The target was the prevent-host-death family protein from Jonesia denitrificans.

Target sequence: MYTHVQECSLVDMASVFKTNEARSAMSDVLNQARQARTPIIERGAEHYAVTEKASLLSFLNHTVEARPQVILEDGAYVLIIPGLPFASEATTIDEAVDNLMLDLREYAQDWKDVYSAAPNHVENWGLVTLISLLSDNELKEWLIDA

Starting minibinder: MDINDFTGWKKVVIELYEETGDSIKALRKLRELLEEASDDPEEVERVYRELKKWFLYEVIYGGNN

Predicted complex (target, then binder):
Amino acid sequence: MYTHVQECSLVDMASVFKTNEARSAMSDVLNQARQARTPIIERGAEHYAVTEKASLLSFLNHTVEARPQVILEDGAYVLIIPGLPFASEATTIDEAVDNLMLDLREYAQDWKDVYSAAPNHVENWGLVTLISLLSDNELKEWLIDA
Amino acid sequence: MDINDFTGWKKVVIELYEETGDSIKALRKLRELLEEASDDPEEVERVYRELKKWFLYEVIYGGNN
Repeated sequence: MYTHVQECSLVDMASVFKTNEARSAMSDVLNQARQARTPIIERGAEHYAVTEKASLLSFLNHTVEARPQVILEDGAYVLIIPGLPFASEATTIDEAVDNLMLDLREYAQDWKDVYSAAPNHVENWGLVTLISLLSDNELKEWLIDA
Repeated sequence: MDINDFTGWKKVVIELYEETGDSIKALRKLRELLEEASDDPEEVERVYRELKKWFLYEVIYGGNN
């Protein structure tokens, strides 16, 4: 009976570190994250997965469905993100992009402060995380390259 | 109307939305009205941004059913 083989699958499972253990072995935690082993830091009933930033960004870039669209209307550039509460406009595309970047940064902050558990907003964790991890240049490229 | 009368402005933006059927057009008209209510561009921008956030986050996106 292979019910005992289930113990062997523990060798393939992510390592779990309590907070003091992670502090003492931080190089090991980071090396495991780099190797895609996804170490877990445990604090009581809380569990935190440690992942390499580039890998998380690649995943979010493929899975976050929000994509900006540009509309030229009445001499103004209007940038929208369909299905989300973002719209900006300006007489030049660069200004409209800068305005949308500010709106996105502000939303990510407001989400973390107020809306993270709100019914319609809670689903935006991926978008907020993507916004938070990108530099200003990277966020601008994300908006333009859509 | 006082530029800081947020309750009054919230009613205005809802009426503009009902008239246009378009959240972007409603916000554009709201900004025009705020600019008529105050000569201070920083005050207009502050009030506009707060009303825009409330309208988009709570009315349009967060509206029940």

All structures and outcomes here were computed, so they describe predicted interface quality and rest on no experiment.

## Candidate 1: Y61E

The replacement Y61E, in the binder's third helix, was expected to hurt. Tyr61 had rested against the target's Leu84, Pro85, Asn120 and His121, and hydrogen-bonded to Asn120 and Asn124. With glutamate, the binder could not be placed reliably. A charged side chain was probably a poor substitute for a ring on this partly nonpolar patch.

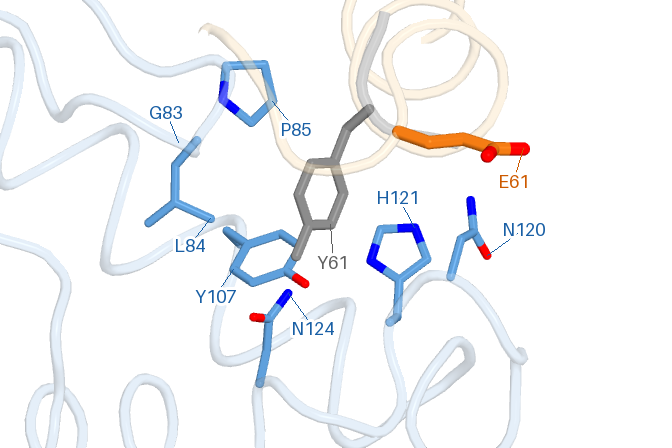
Y61E beside target Leu84, Pro85, Asn120, His121 and Asn124, with the old side chain gray, the new one orange and target residues blue. The close-ups each come from a single predicted structure, whose polar contacts are dashed; the text counts only contacts that most of the models share.

## Candidate 2: K53R

K53R, earlier in the same helix, was also expected to hurt. Lys53 had lain along the target's Glu106 and formed salt bridges with it and Asp110. Arginine kept the positive charge but gave no dependable binding geometry, suggesting that lysine's slimmer shape mattered too. The starting design remained the current lead.

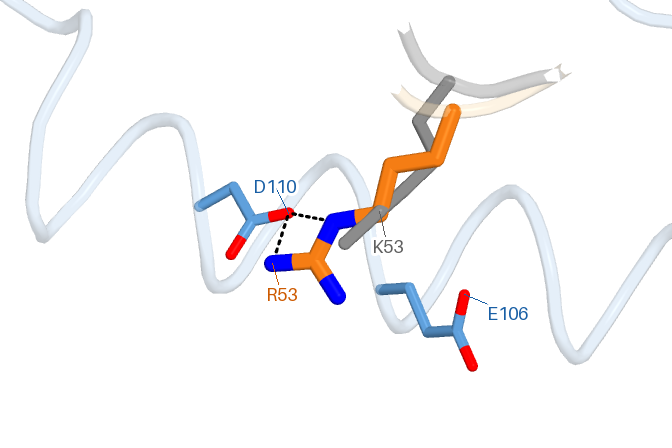
K53R with target Glu106 and Asp110.

## Candidate 3: I24V and R28H

Together, I24V and R28H in the binder's second helix were expected to help. Valine, though smaller, kept isoleucine's contact with target Val78. Arg28 had formed a salt bridge with target Glu89, whereas His28 settled against target Glu73 and Asp74.

Elsewhere, binder Arg31 took over the pairing with Glu89 and binder Leu56 reached target Phe86, although binder Glu32 came close to the like-charged target Asp74. The added packing may have outweighed that repulsion, but this candidate could not separate the effects of the replacements. Both were carried forward in the current lead.

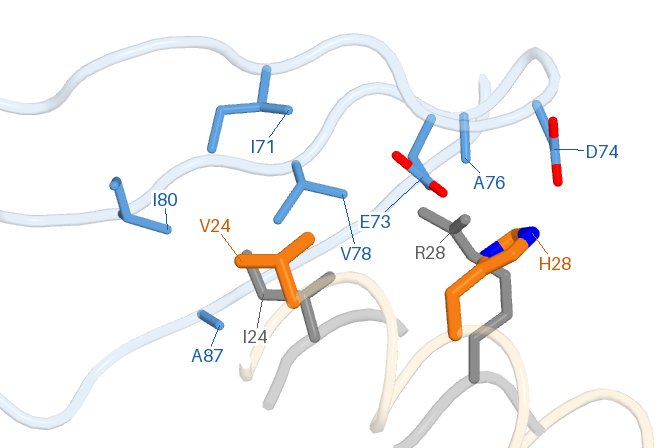
I24V and R28H near target Glu73, Asp74 and Val78.

## Candidate 4: L56W and Y61T

Combining L56W and Y61T in the third helix was expected to hurt. Leu56 had touched target Pro85 and Phe86; tryptophan extended this to Ala87 and Asp103 and hydrogen-bonded to the Pro85 backbone. Thr61 kept the backbone hydrogen bond to target Asn120 and the contact with His121, but no longer reached Leu84, Pro85 or Asn124.

Binder Tyr57 gained a hydrogen bond to target Asp110, and binder Ile60 met Pro85. Meanwhile, the binder's His28 and Arg31 lost their acidic partners on the target. The gains apparently did not cover the losses, though neither replacement could be blamed alone.

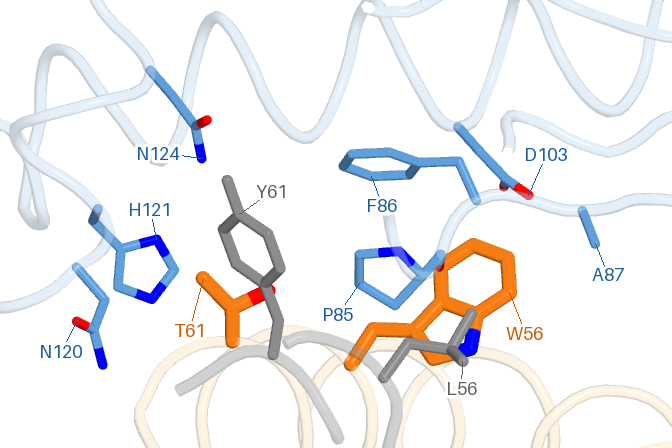
L56W and Y61T among target Pro85, Phe86, Ala87, Asp103, Asn120 and His121.

## Candidate 5: K25L

In the second helix, K25L was expected to hurt badly. Lys25 had made a salt bridge with target Glu73, and the leucine variant found no convincing position on the target. Leucine cannot pair with a carboxylate, so the likeliest cause was the loss of that electrostatic anchor.

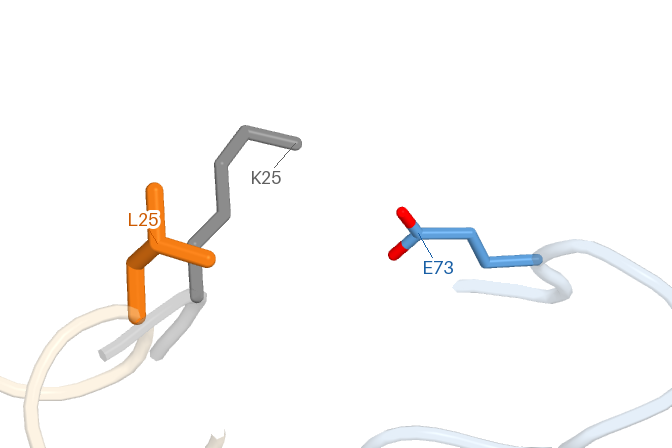
K25L next to target Glu73.

## Candidate 6: G62N

G62N, at the end of the third helix, was expected to hurt severely. Gly62 had only grazed the target's Pro119, Asn120 and His121, yet with asparagine the modelled complex became unreliable. Such light contacts did not explain the result. There may have been no room for a side chain, or the helix end may have needed glycine's backbone freedom.

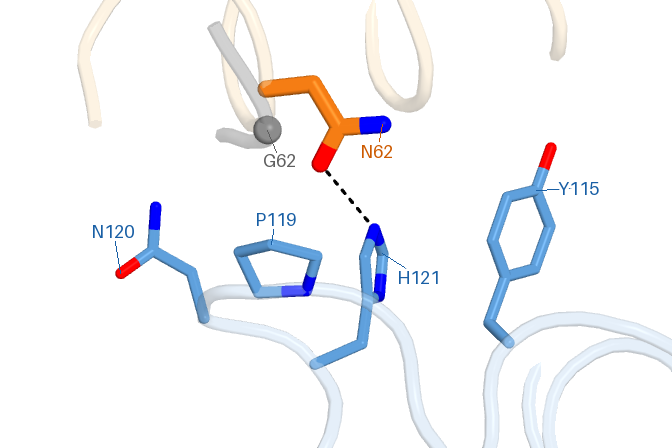
G62N near target Pro119, Asn120 and His121.

## Candidate 7: Y48M and Y61F

The third-helix pair Y48M and Y61F was expected to hurt a great deal. Tyr48 had merely brushed target Glu89, while Tyr61 had been well seated and hydrogen-bonded to target Asn124. The variant gave no trustworthy arrangement to inspect. Losing the Tyr61 hydroxyl was a plausible cause, but Tyr48 might also have supported the binder's own fold.

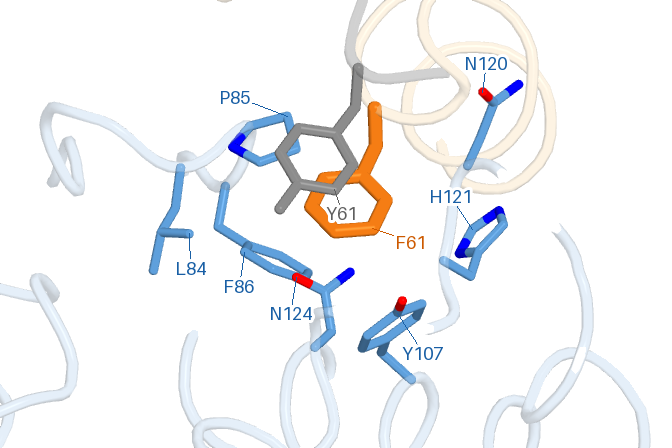
Y61F with target Leu84, Pro85, Asn120, His121 and Asn124.

## Candidate 8: K25R

Back in the second helix, K25R was expected to help. Arginine preserved the salt bridge that Lys25 had made with target Glu73 and also packed against that residue. Its longer reach and broad guanidinium group probably added contact while keeping the charge that leucine had removed. Arg25 joined Val24 and His28 in the current lead.

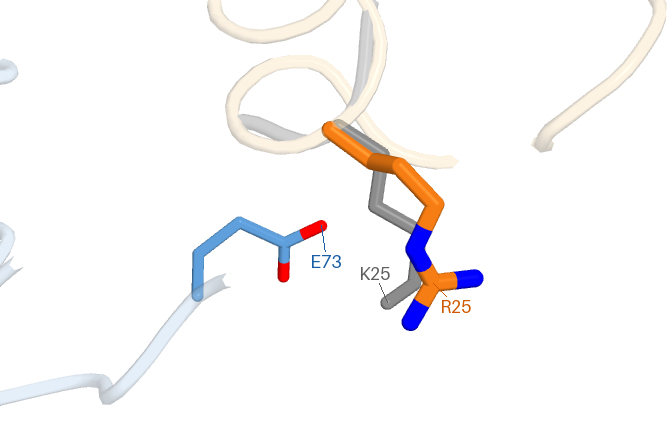
K25R next to target Glu73.

## Candidate 9: L56T

L56T, in the third helix, was expected to hurt considerably. Threonine still touched target Pro85 and Phe86, as leucine had, but the surrounding interface shifted. Binder Tyr57 gained hydrogen bonds to the target's Asp110 and Tyr107 backbone while leaving Pro85, which binder Ile60 now touched. In the second helix, Val24 lost target Val78 and His28 lost target Asp74. A shorter, polar, beta-branched residue may have changed how both helices sat.

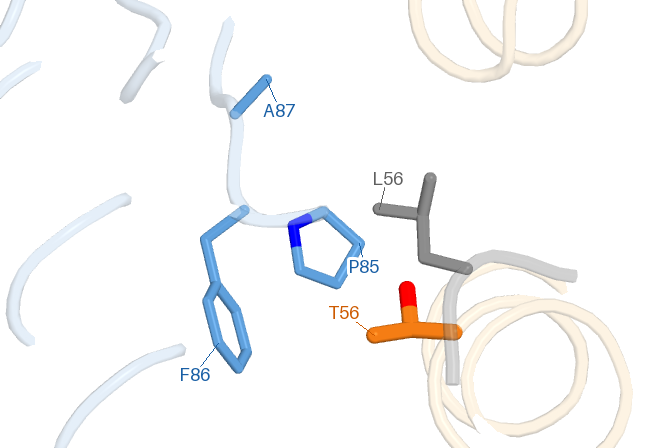
L56T against target Pro85, Phe86 and Ala87.

## Candidate 10: L56Q

At the same position, L56Q was likewise expected to hurt greatly. Where leucine had fitted against target Pro85 and Phe86, glutamine left the binder's placement uncertain. Taken with threonine, this suggested that those nonpolar rings favored a hydrophobic partner over a polar one, whether short or long.

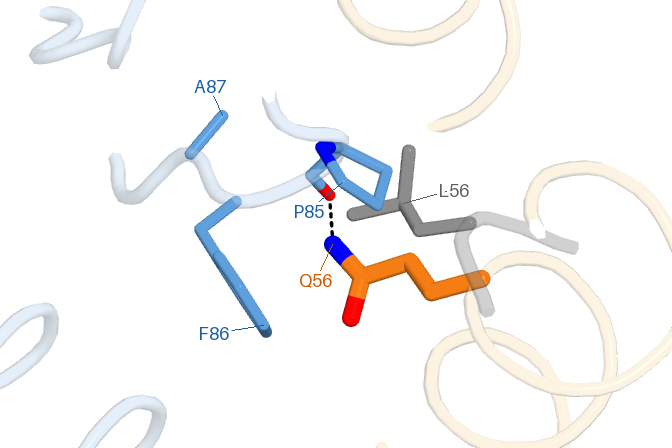
L56Q with target Pro85, Phe86 and Ala87.

## Candidate 11: H28R

H28R, which restored the starting residue in the second helix, was expected to hurt substantially. In the current lead, His28 lay against target Glu73 and Asp74 and also hydrogen-bonded to Glu89. Arginine instead made salt bridges with Glu73 and Glu89, and binder Glu32 no longer sat close to Asp74.

On charge alone that looked attractive, so the result pointed to histidine's compact fit as the more valuable feature. It also supported a role for His28 in the third candidate's gain, while the contribution of Val24 stayed unknown.

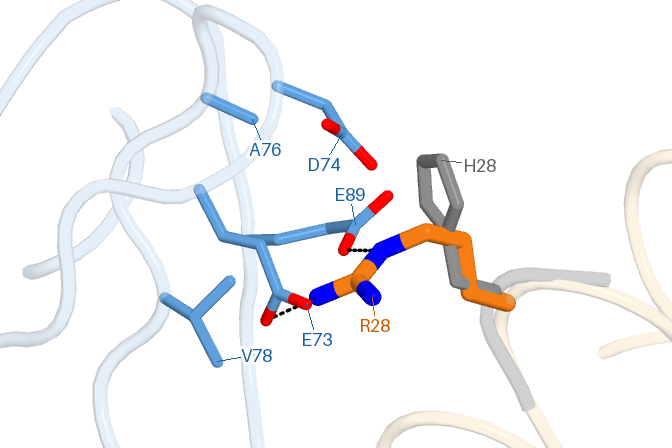
H28R among target Glu73, Asp74 and Glu89.

## Candidate 12: E32R and Y61N

Pairing E32R in the second helix with Y61N in the third was expected to hurt badly. Arginine could in principle have relieved the repulsion between binder Glu32 and target Asp74, but asparagine removed the ring that had covered target Leu84 and Pro85. No credible complex emerged. Earlier results cast suspicion on Y61N, although E32R was never tested alone.

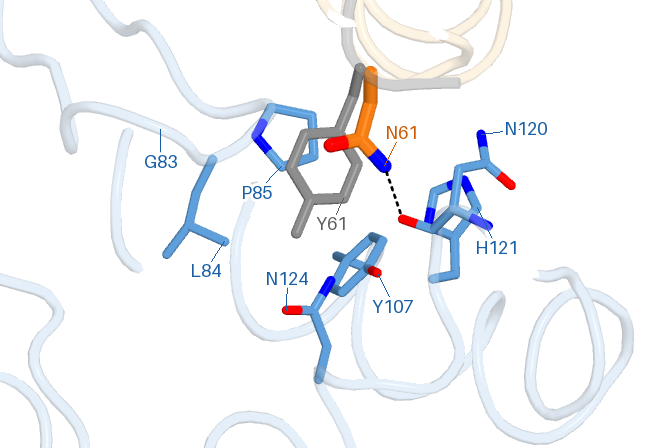
Y61N near target Leu84, Pro85, Asn120, His121 and Asn124.

## Candidate 13: Y61F

On its own, Y61F was expected to hurt severely. Phenylalanine retained the ring that had packed against target Leu84, Pro85, Asn120 and His121, yet the binder no longer had a well-defined placement. Only the hydroxyl was missing, which implicated its likely hydrogen bond to target Asn124. This replacement could therefore have accounted for the seventh candidate's result even without Y48M.

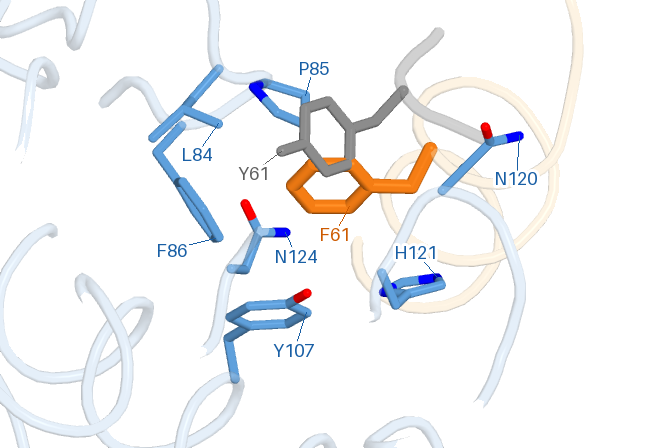
Y61F beside target Leu84, Pro85, Asn120, His121 and Asn124.

## Candidate 14: L56R and Y61A

Made together in the third helix, L56R and Y61A were expected to hurt a great deal. Leu56 and Tyr61 had shared the target's nonpolar stretch from Leu84 to Phe86. Arginine brought a charge to it, while alanine removed both ring and hydroxyl. Either change could have explained why the docking became unreliable.

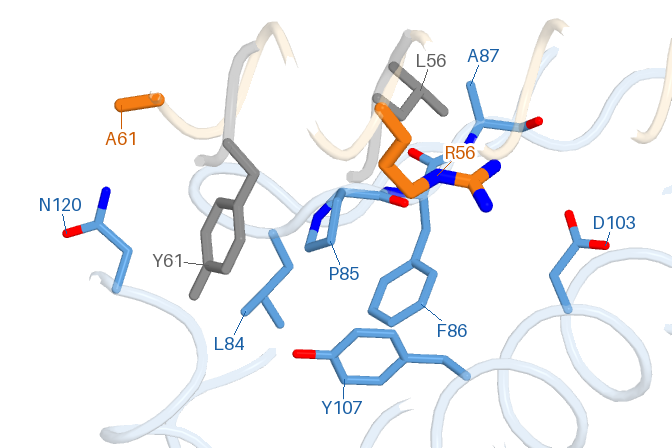
L56R and Y61A laid onto the earlier design's pose, with target Leu84, Pro85, Phe86, Asp103 and Asn120.

## Candidate 15: K53Y

The third-helix replacement K53Y was expected to hurt heavily. Tyrosine could not reproduce the salt bridges from Lys53 to target Glu106 and Asp110, and no binding mode could be assigned with confidence. Since arginine had also fallen short, this acidic site seemed to prefer a side chain that was both positive and slender.

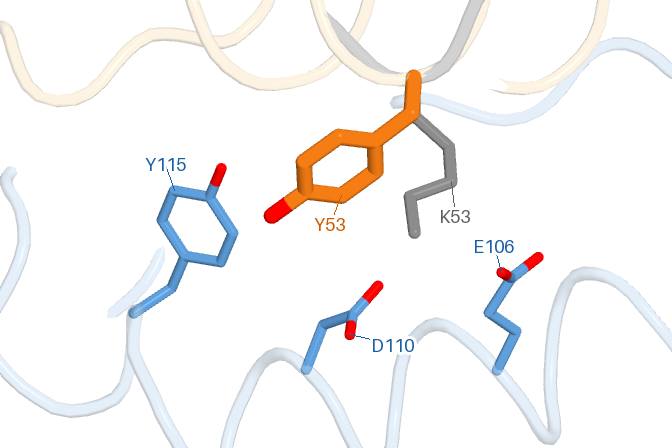
K53Y laid onto the earlier design's pose, with target Glu106, Asp110 and Tyr115.

## Candidate 16: R49H

One turn earlier in that helix, R49H was expected to help. Arg49 had formed salt bridges with target Asp103 and Glu106; histidine gave these up to pack against Glu106 and hydrogen-bond to it. Binder Lys52 and Lys53 still paired with those acids, so a close fit at position 49 may have been worth more than extra charge. The replacement was kept.

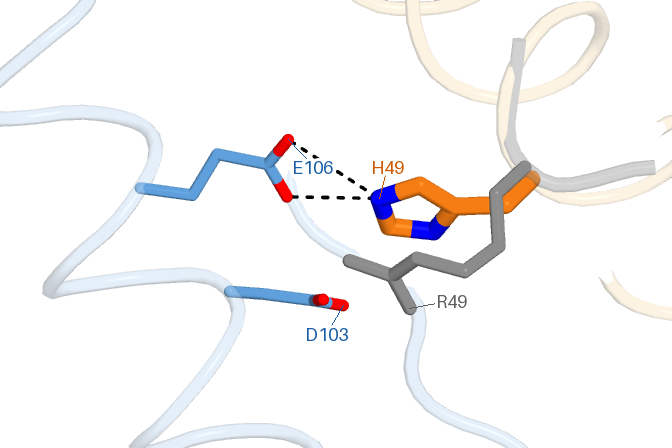
R49H with target Asp103 and Glu106.

## The final design

The last candidate was the best overall, carrying I24V, K25R, R28H and R49H. Together these replacements were expected to help greatly relative to the start, and the interface was predicted with confidence.

Final minibinder: MDINDFTGWKKVVIELYEETGDSVRALHKLRELLEEASDDPEEVERVYHELKKWFLYEVIYGGNN

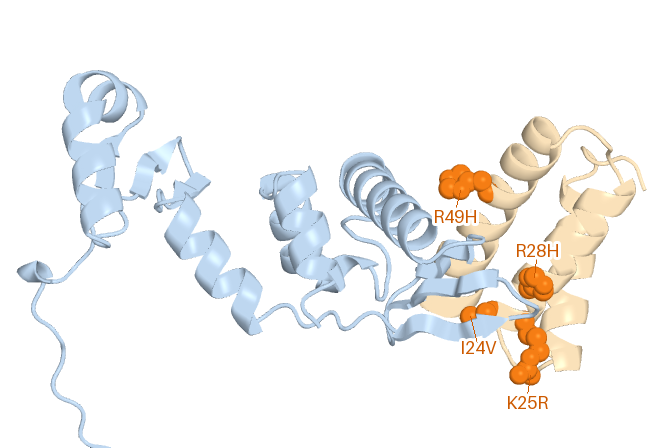
The whole final complex, with the target pale blue, the binder pale orange and the side chains that differ from the start as orange spheres.

## What the predictions favored

On the binder's third helix, the predictions favored tyrosine at position 61, with its ring against target Leu84, Pro85 and His121 and its hydroxyl available to Asn124. Every candidate that replaced it fared worse. They also favored leucine at 56 against target Pro85 and Phe86, glycine rather than asparagine at 62, and lysine at 53 for target Glu106 and Asp110. Binder Lys52 paired with target Asp103, binder Tyr57 nestled among the target's rings, and binder Glu58 hydrogen-bonded to target Tyr115, but these positions were never varied.

On the second helix, the preferred design had a hydrophobic residue at 24 against target Val78 and a positive one at 25, ideally arginine, for target Glu73. At binder positions 28 and 49, histidine that packed and hydrogen-bonded was favored over arginine, despite the acidic surroundings.

The predictions argued against polar residues at binder position 56, against removing the charge at 25 or 53, and against trimming Tyr61 even by its hydroxyl. They also cautioned against giving up a close fit simply to add salt bridges.